Client: Which surface of Ribonuclease VapC from Sphingomonadaceae does this 66-residue minibinder cover?

Target: MTAPRFLLDTNILVYLIAGERDLLRDRVQQHEPGTIVTSTLCVAEALYGITDYDQKVALDRLLTVIEPLPFGMPEARRFPDVPFRRGKLDRFIAAHALATGLTIVTNNEADFADIPGLQIENWTQ

Starting binder: RKRPRTPADKKNDDLLILEEWLLRIVRRWIRQLKGAGADPAKTRRLQREARELERDIAIRRAYAAQ

Consultant: It covers a largely helical patch, where the target's hydrophobic Val28, Ala58, Leu62 and Val65 lie among the charged Arg25, Asp52, Asp54 and Arg61. The binder's first helix supplies most of the contact. All structures and binding effects here are computed, not measured. Each variant is compared with its parent, the best design so far.

Client: Does L15Y+W21Y in the binder tend to improve or spoil binding?

Consultant: It is predicted to spoil it. In the parent, Leu15 rests on the target's Asp54 and Ala58, while Trp21 lies against Arg25, Val28 and Leu62 and hydrogen-bonds to Gln29. The variant cannot be placed reliably, and neither mutation can be blamed alone.

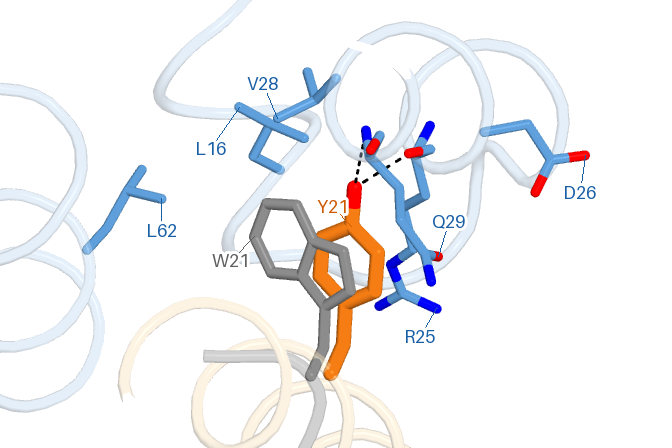
W21Y near Arg25, Val28, Gln29 and Leu62, with the old side chain gray, the new one orange and target residues blue. In every panel, a dashed line is a polar contact in that particular model; a bond that most other predictions lack is treated as absent in the text.

Client: How would R45E change the interaction?

Consultant: It would greatly strengthen predicted binding, so this becomes the parent. Arg45, on the second helix, has no stable target contact, and Glu45 only grazes the target's Thr64. Elsewhere some contacts go and others appear, including a salt bridge from binder Lys11 to target Asp54. The local contacts don't explain so large a gain.

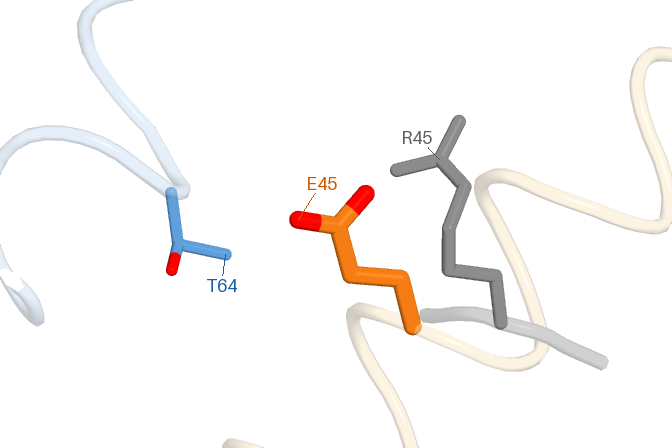
R45E beside the target's Thr64.

Client: Describe how K11Y binds compared with the parent.

Consultant: It is predicted to bind far more weakly. Lys11, on the first helix, forms salt bridges with the target's Asp52 and Asp54. The variant has no dependable bound structure, but losing the positive charge beside those acids is a likely cause.

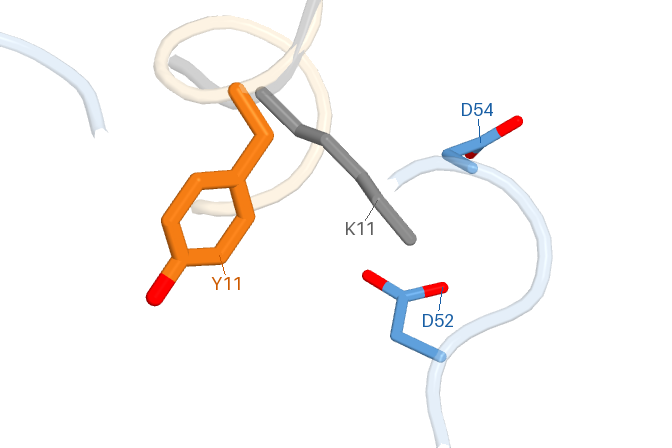
K11Y laid onto the parent's pose, with target Asp52 and Asp54.

Client: Could you tell me whether L18F helps or hurts?

Consultant: It helps predicted binding and is carried forward. Leu18, midway along the first helix, touches the target's Ile17, Arg25 and Ala58. Phe18 gives up Arg25 but reaches Leu16 and Leu62, suggesting that the larger ring fills this hydrophobic patch better.

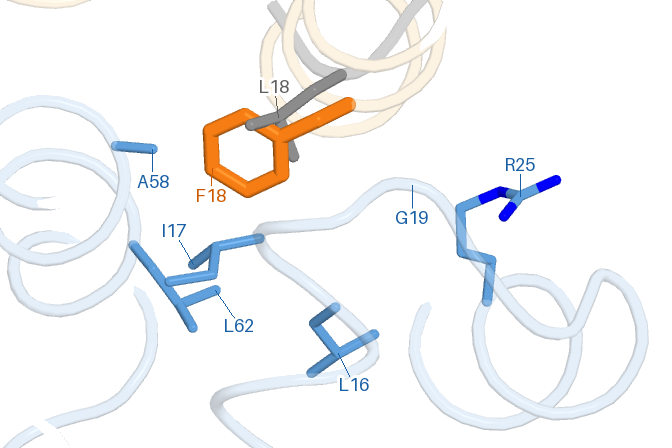
L18F among target Leu16, Ile17, Ala58 and Leu62.

Client: What would F18N do to the interaction?

Consultant: It would be expected to weaken it. Asn18 only skims the target's Leu16, Ile17 and Ala58, and loses Leu62. A small polar amide probably cannot replace the ring's hydrophobic packing.

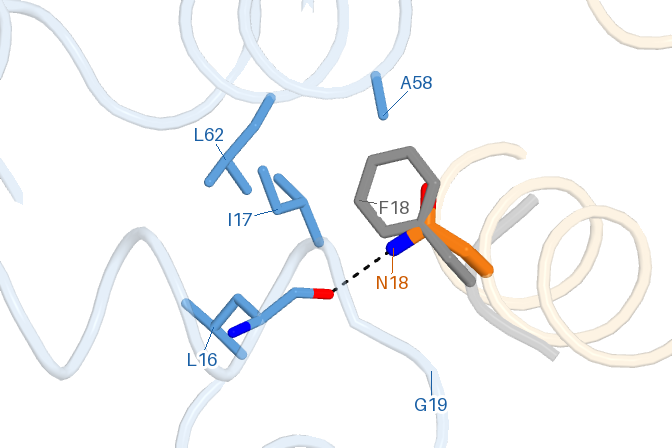
F18N with target Leu16, Ile17, Ala58 and Leu62.

Client: How does Q47E compare with the parent?

Consultant: Its predicted binding is about the same, so the parent stays. Neither side chain at this second-helix position makes lasting contact with the target.

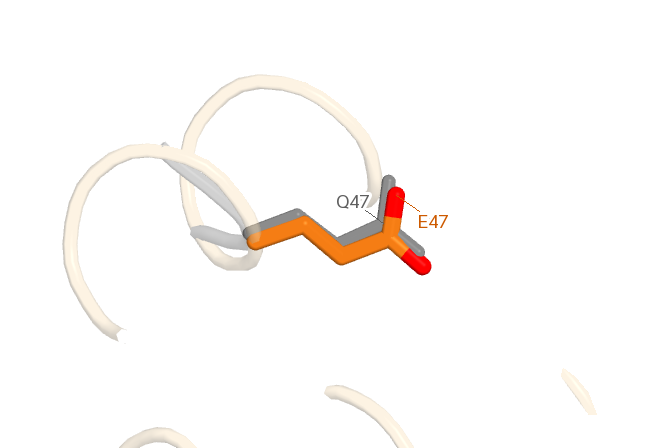
Q47E, with no target residue close enough to draw.

Client: Does D56E tend to improve or spoil binding?

Consultant: Seemingly neither, by prediction. Asp56, on the second helix, forms a salt bridge with the target's Arg61, which the longer Glu56 hardly touches. The binder's Glu19 also loses its bridge to Arg61, but Glu52 gains one, perhaps compensating.

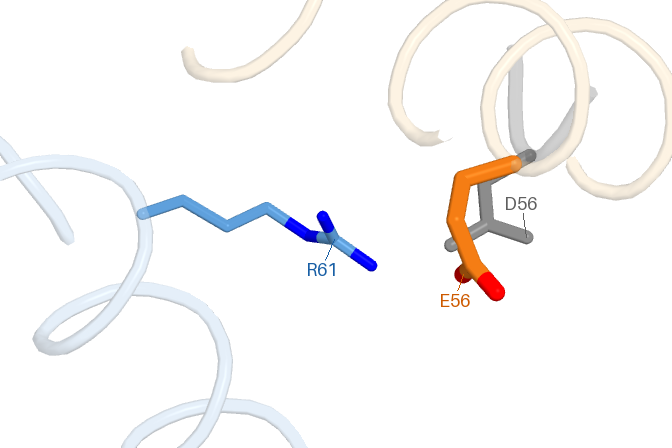
D56E beside the target's Arg61.

Client: How would L15Y+F18Y change the interaction?

Consultant: It likely wouldn't change predicted binding. Tyr15 stays on the target's Asp54 and adds a hydrogen bond to the Gln55 backbone. Tyr18 keeps much of phenylalanine's packing and bonds to the backbone of target Ala58 and Leu62. The new bonds may only repay the cost of taking hydroxyls out of water.

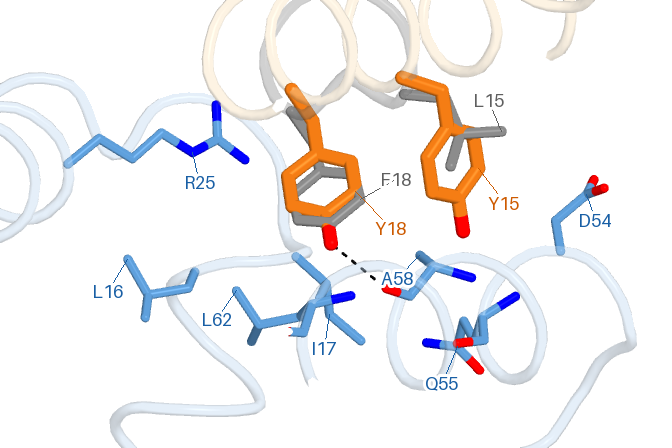
L15Y+F18Y with target Leu16, Ile17, Asp54, Gln55, Ala58 and Leu62.

Client: Describe how L22S binds relative to the parent.

Consultant: It is modelled as binding more weakly. Leu22, on the first helix, nestles against the target's Arg61, Leu62 and Val65, whereas Ser22 merely brushes Arg61. Serine appears too short and polar to cover that surface.

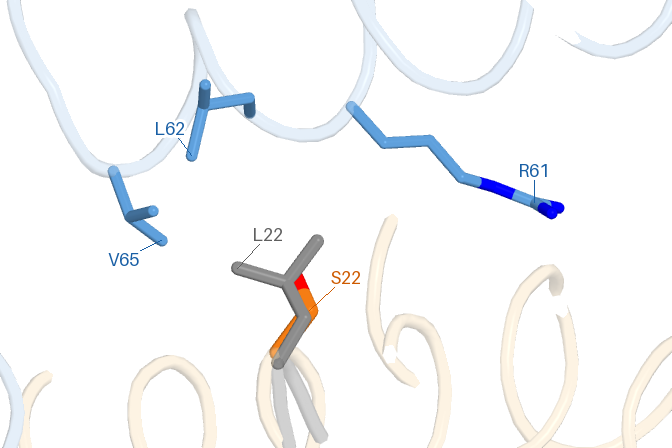
L22S facing target Arg61, Leu62 and Val65.

Client: Is W29V likely to help or harm binding?

Consultant: Neither, as computed. Trp29, late in the first helix, covers the target's Pro33, Gly34 and Val65, while Val29 keeps only Pro33. The big ring's extra reach seems dispensable.

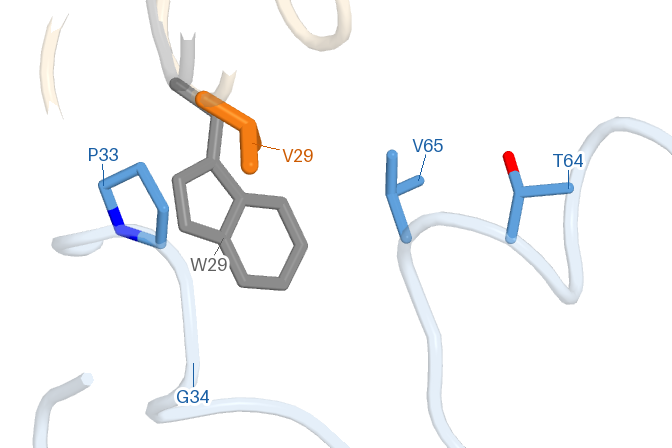
W29V near target Pro33, Gly34 and Val65.

Client: How would W29Y+E49V affect the interaction?

Consultant: It would strengthen predicted binding, and both mutations are carried forward. Tyr29 retains the target's Pro33 and Val65 but loses Gly34. On the second helix, Val49 still leans on target Arg61, without glutamate's salt bridge. Binder Glu52 now bridges to Arg61, Leu46 meets target Thr64, and Gln32 hydrogen-bonds to target Thr2. The helices may settle better, though neither mutation can take the credit alone.

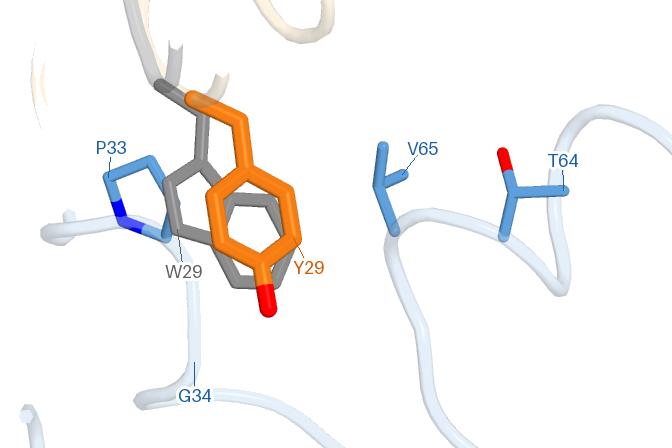
W29Y near target Pro33, Gly34, Thr64 and Val65.

Client: How does R28V+Q32R bind compared with that parent?

Consultant: About equally well, by prediction. Val28 keeps the target's Pro33 but loses arginine's salt bridge to Glu32 and hydrogen bond to the Gln29 backbone. Binder Arg32 trades glutamine's bond to target Thr2 for a bridge to Glu32, so the charge pair moves one helical turn.

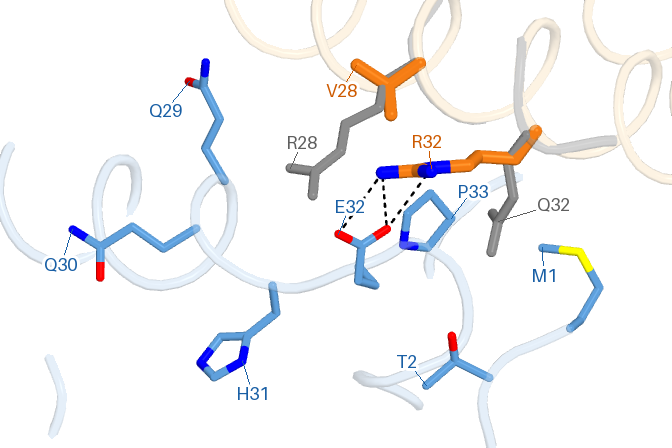
R28V+Q32R with target Thr2, Gln29, Glu32 and Pro33.

Client: Could you say whether R28Q improves or spoils binding?

Consultant: It is predicted to do neither. Gln28 also keeps the target's Pro33 while losing Gln29 and Glu32. No replacement salt bridge appears, which suggests that this charge pair contributes little.

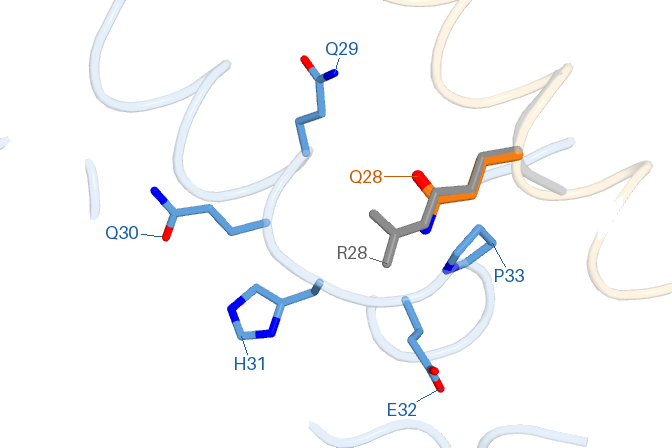
R28Q beside target Gln29, Glu32 and Pro33.

Client: What would I17V+W21F do to the interaction?

Consultant: Little change is expected. The binder's Val17 touches target Gly19 and Arg25, as isoleucine does. Phe21 keeps the target's Leu16, Arg25 and Val28 and gains Gln29, but loses Leu62 and a hydrogen bond to the Arg25 backbone. The smaller side chains apparently preserve enough packing.

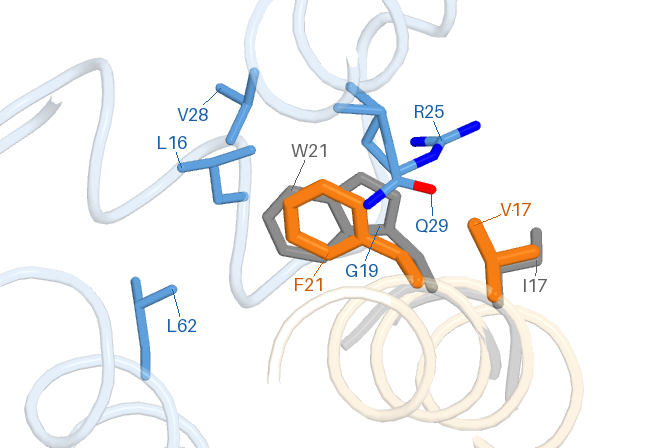
I17V+W21F with target Leu16, Gly19, Arg25, Val28, Gln29 and Leu62.

Client: Describe how I25Y compares with the parent.

Consultant: Its modelled binding is much the same. Ile25, on the first helix, contacts the target's Gln29 and Val65, and Tyr25 adds Val28 and Pro33, while binder Arg28 loses target Glu32. Broader contact brings no evident benefit here.

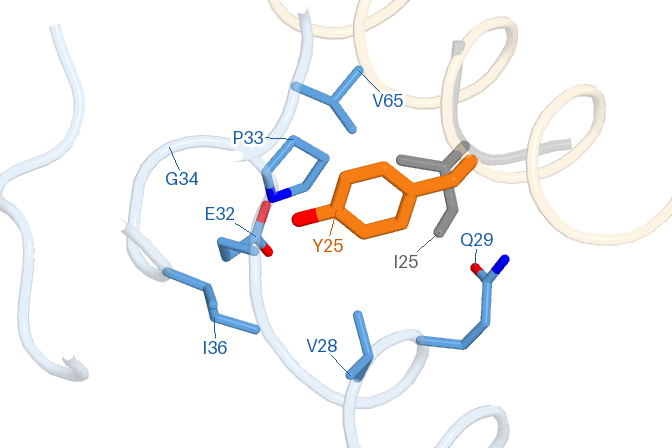
I25Y among target Val28, Gln29, Pro33 and Val65.

Client: Does Q32M tend to help or hurt?

Consultant: Neither, in the predictions. Met32 stays on the target's Pro33 and exchanges the hydrogen bond to Thr2 for contact with Glu32, which parts from binder Arg28. This end of the first helix seems tolerant of different chemistry.

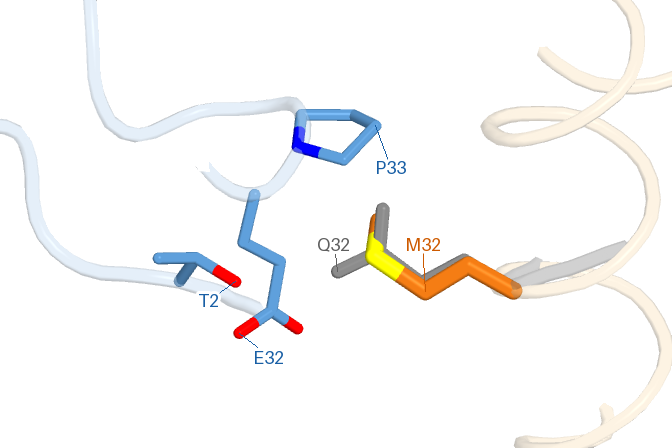
Q32M near target Thr2, Glu32 and Pro33.

Client: How would E52D alter the interaction?

Consultant: It would leave computed binding about level. The shorter Asp52 scarcely reaches the target's Arg61, losing glutamate's salt bridge. The binder's Glu19 and Asp56 still pair with that arginine and may suffice.

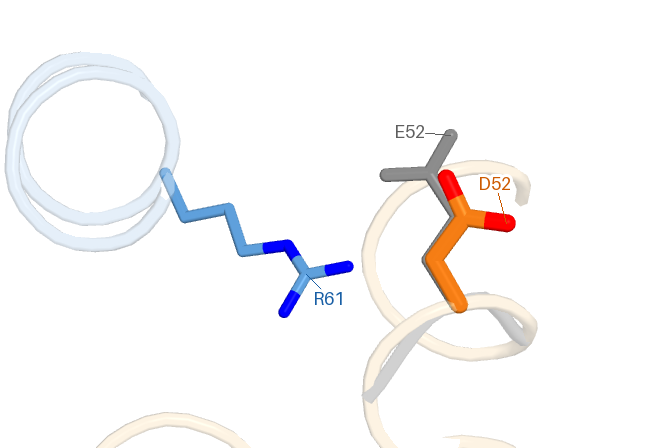
E52D beside the target's Arg61.

Client: How does L15H bind relative to the parent?

Consultant: It is expected to bind similarly. His15 lies against the target's Asp54 just as leucine does. Binder Lys11 loses its hold on Asp54, at no apparent cost.

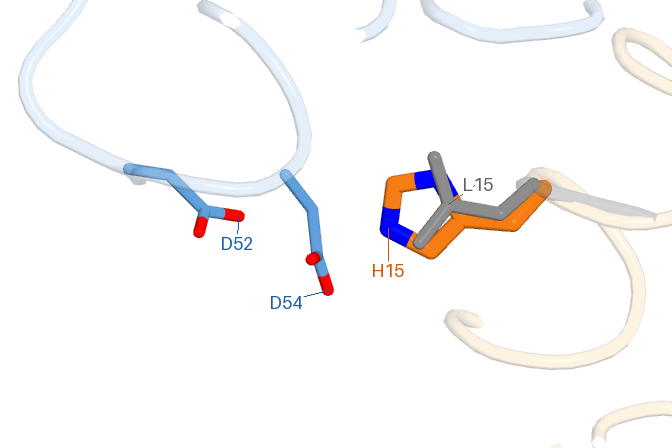
L15H with target Asp52 and Asp54.

Client: Would L15R improve or spoil binding?

Consultant: It seems to do neither in the predictions. Arg15 leaves the target's Asp54 and hydrogen-bonds to the backbone of target Ile17. Binder Lys11 and Glu19 lose their salt bridges to Asp54 and Arg61, respectively. Lys11 keeps target Asp52, which may be enough.

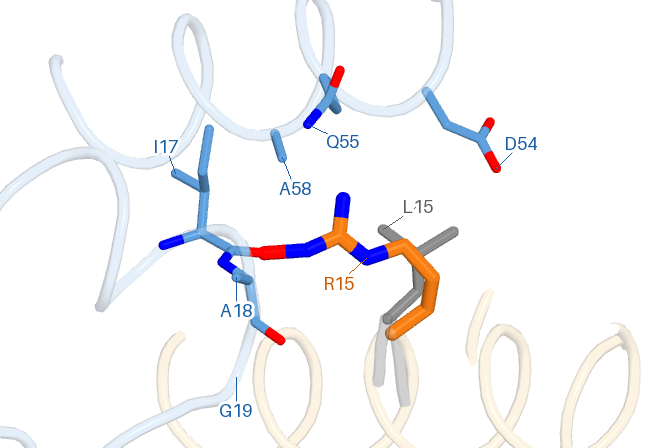
L15R near target Ile17, Asp54 and Ala58.

Client: Which design comes out best overall?

Consultant: The one carrying L18F+W29Y+R45E+E49V. It is predicted to bind far better than the start, with a confidently modelled interface.

Its sequence: RKRPRTPADKKNDDLLIFEEWLLRIVRRYIRQLKGAGADPAKTRELQRVARELERDIAIRRAYAAQ

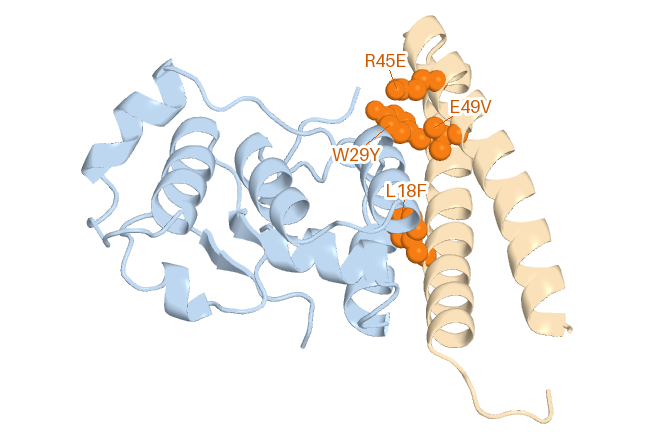
The final complex, with the target pale blue, the binder pale orange and side chains that differ from the start as orange spheres.

Client: What does this target want from a binder?

Consultant: The predictions favor a hydrophobic face on the first helix: an aromatic ring at 18 against the target's Leu16, Ile17, Ala58 and Leu62, and leucine at 22 against Arg61, Leu62 and Val65. Tryptophan suits 21, although phenylalanine is tolerated alongside I17V. They also favor lysine at 11, facing the target's Asp52 and Asp54.

On the second helix, they prefer glutamate to arginine at 45, for unclear reasons, and valine at 49 when paired with the first helix's Tyr29. Binder acids surround the target's Arg61, though individual bridges seem expendable. Positions 15, 25, 28, 32 and 47 accept the replacements tried. The changes to avoid are small polar residues at 18 or 22, tyrosine at 11, and tyrosines at 15 and 21 together.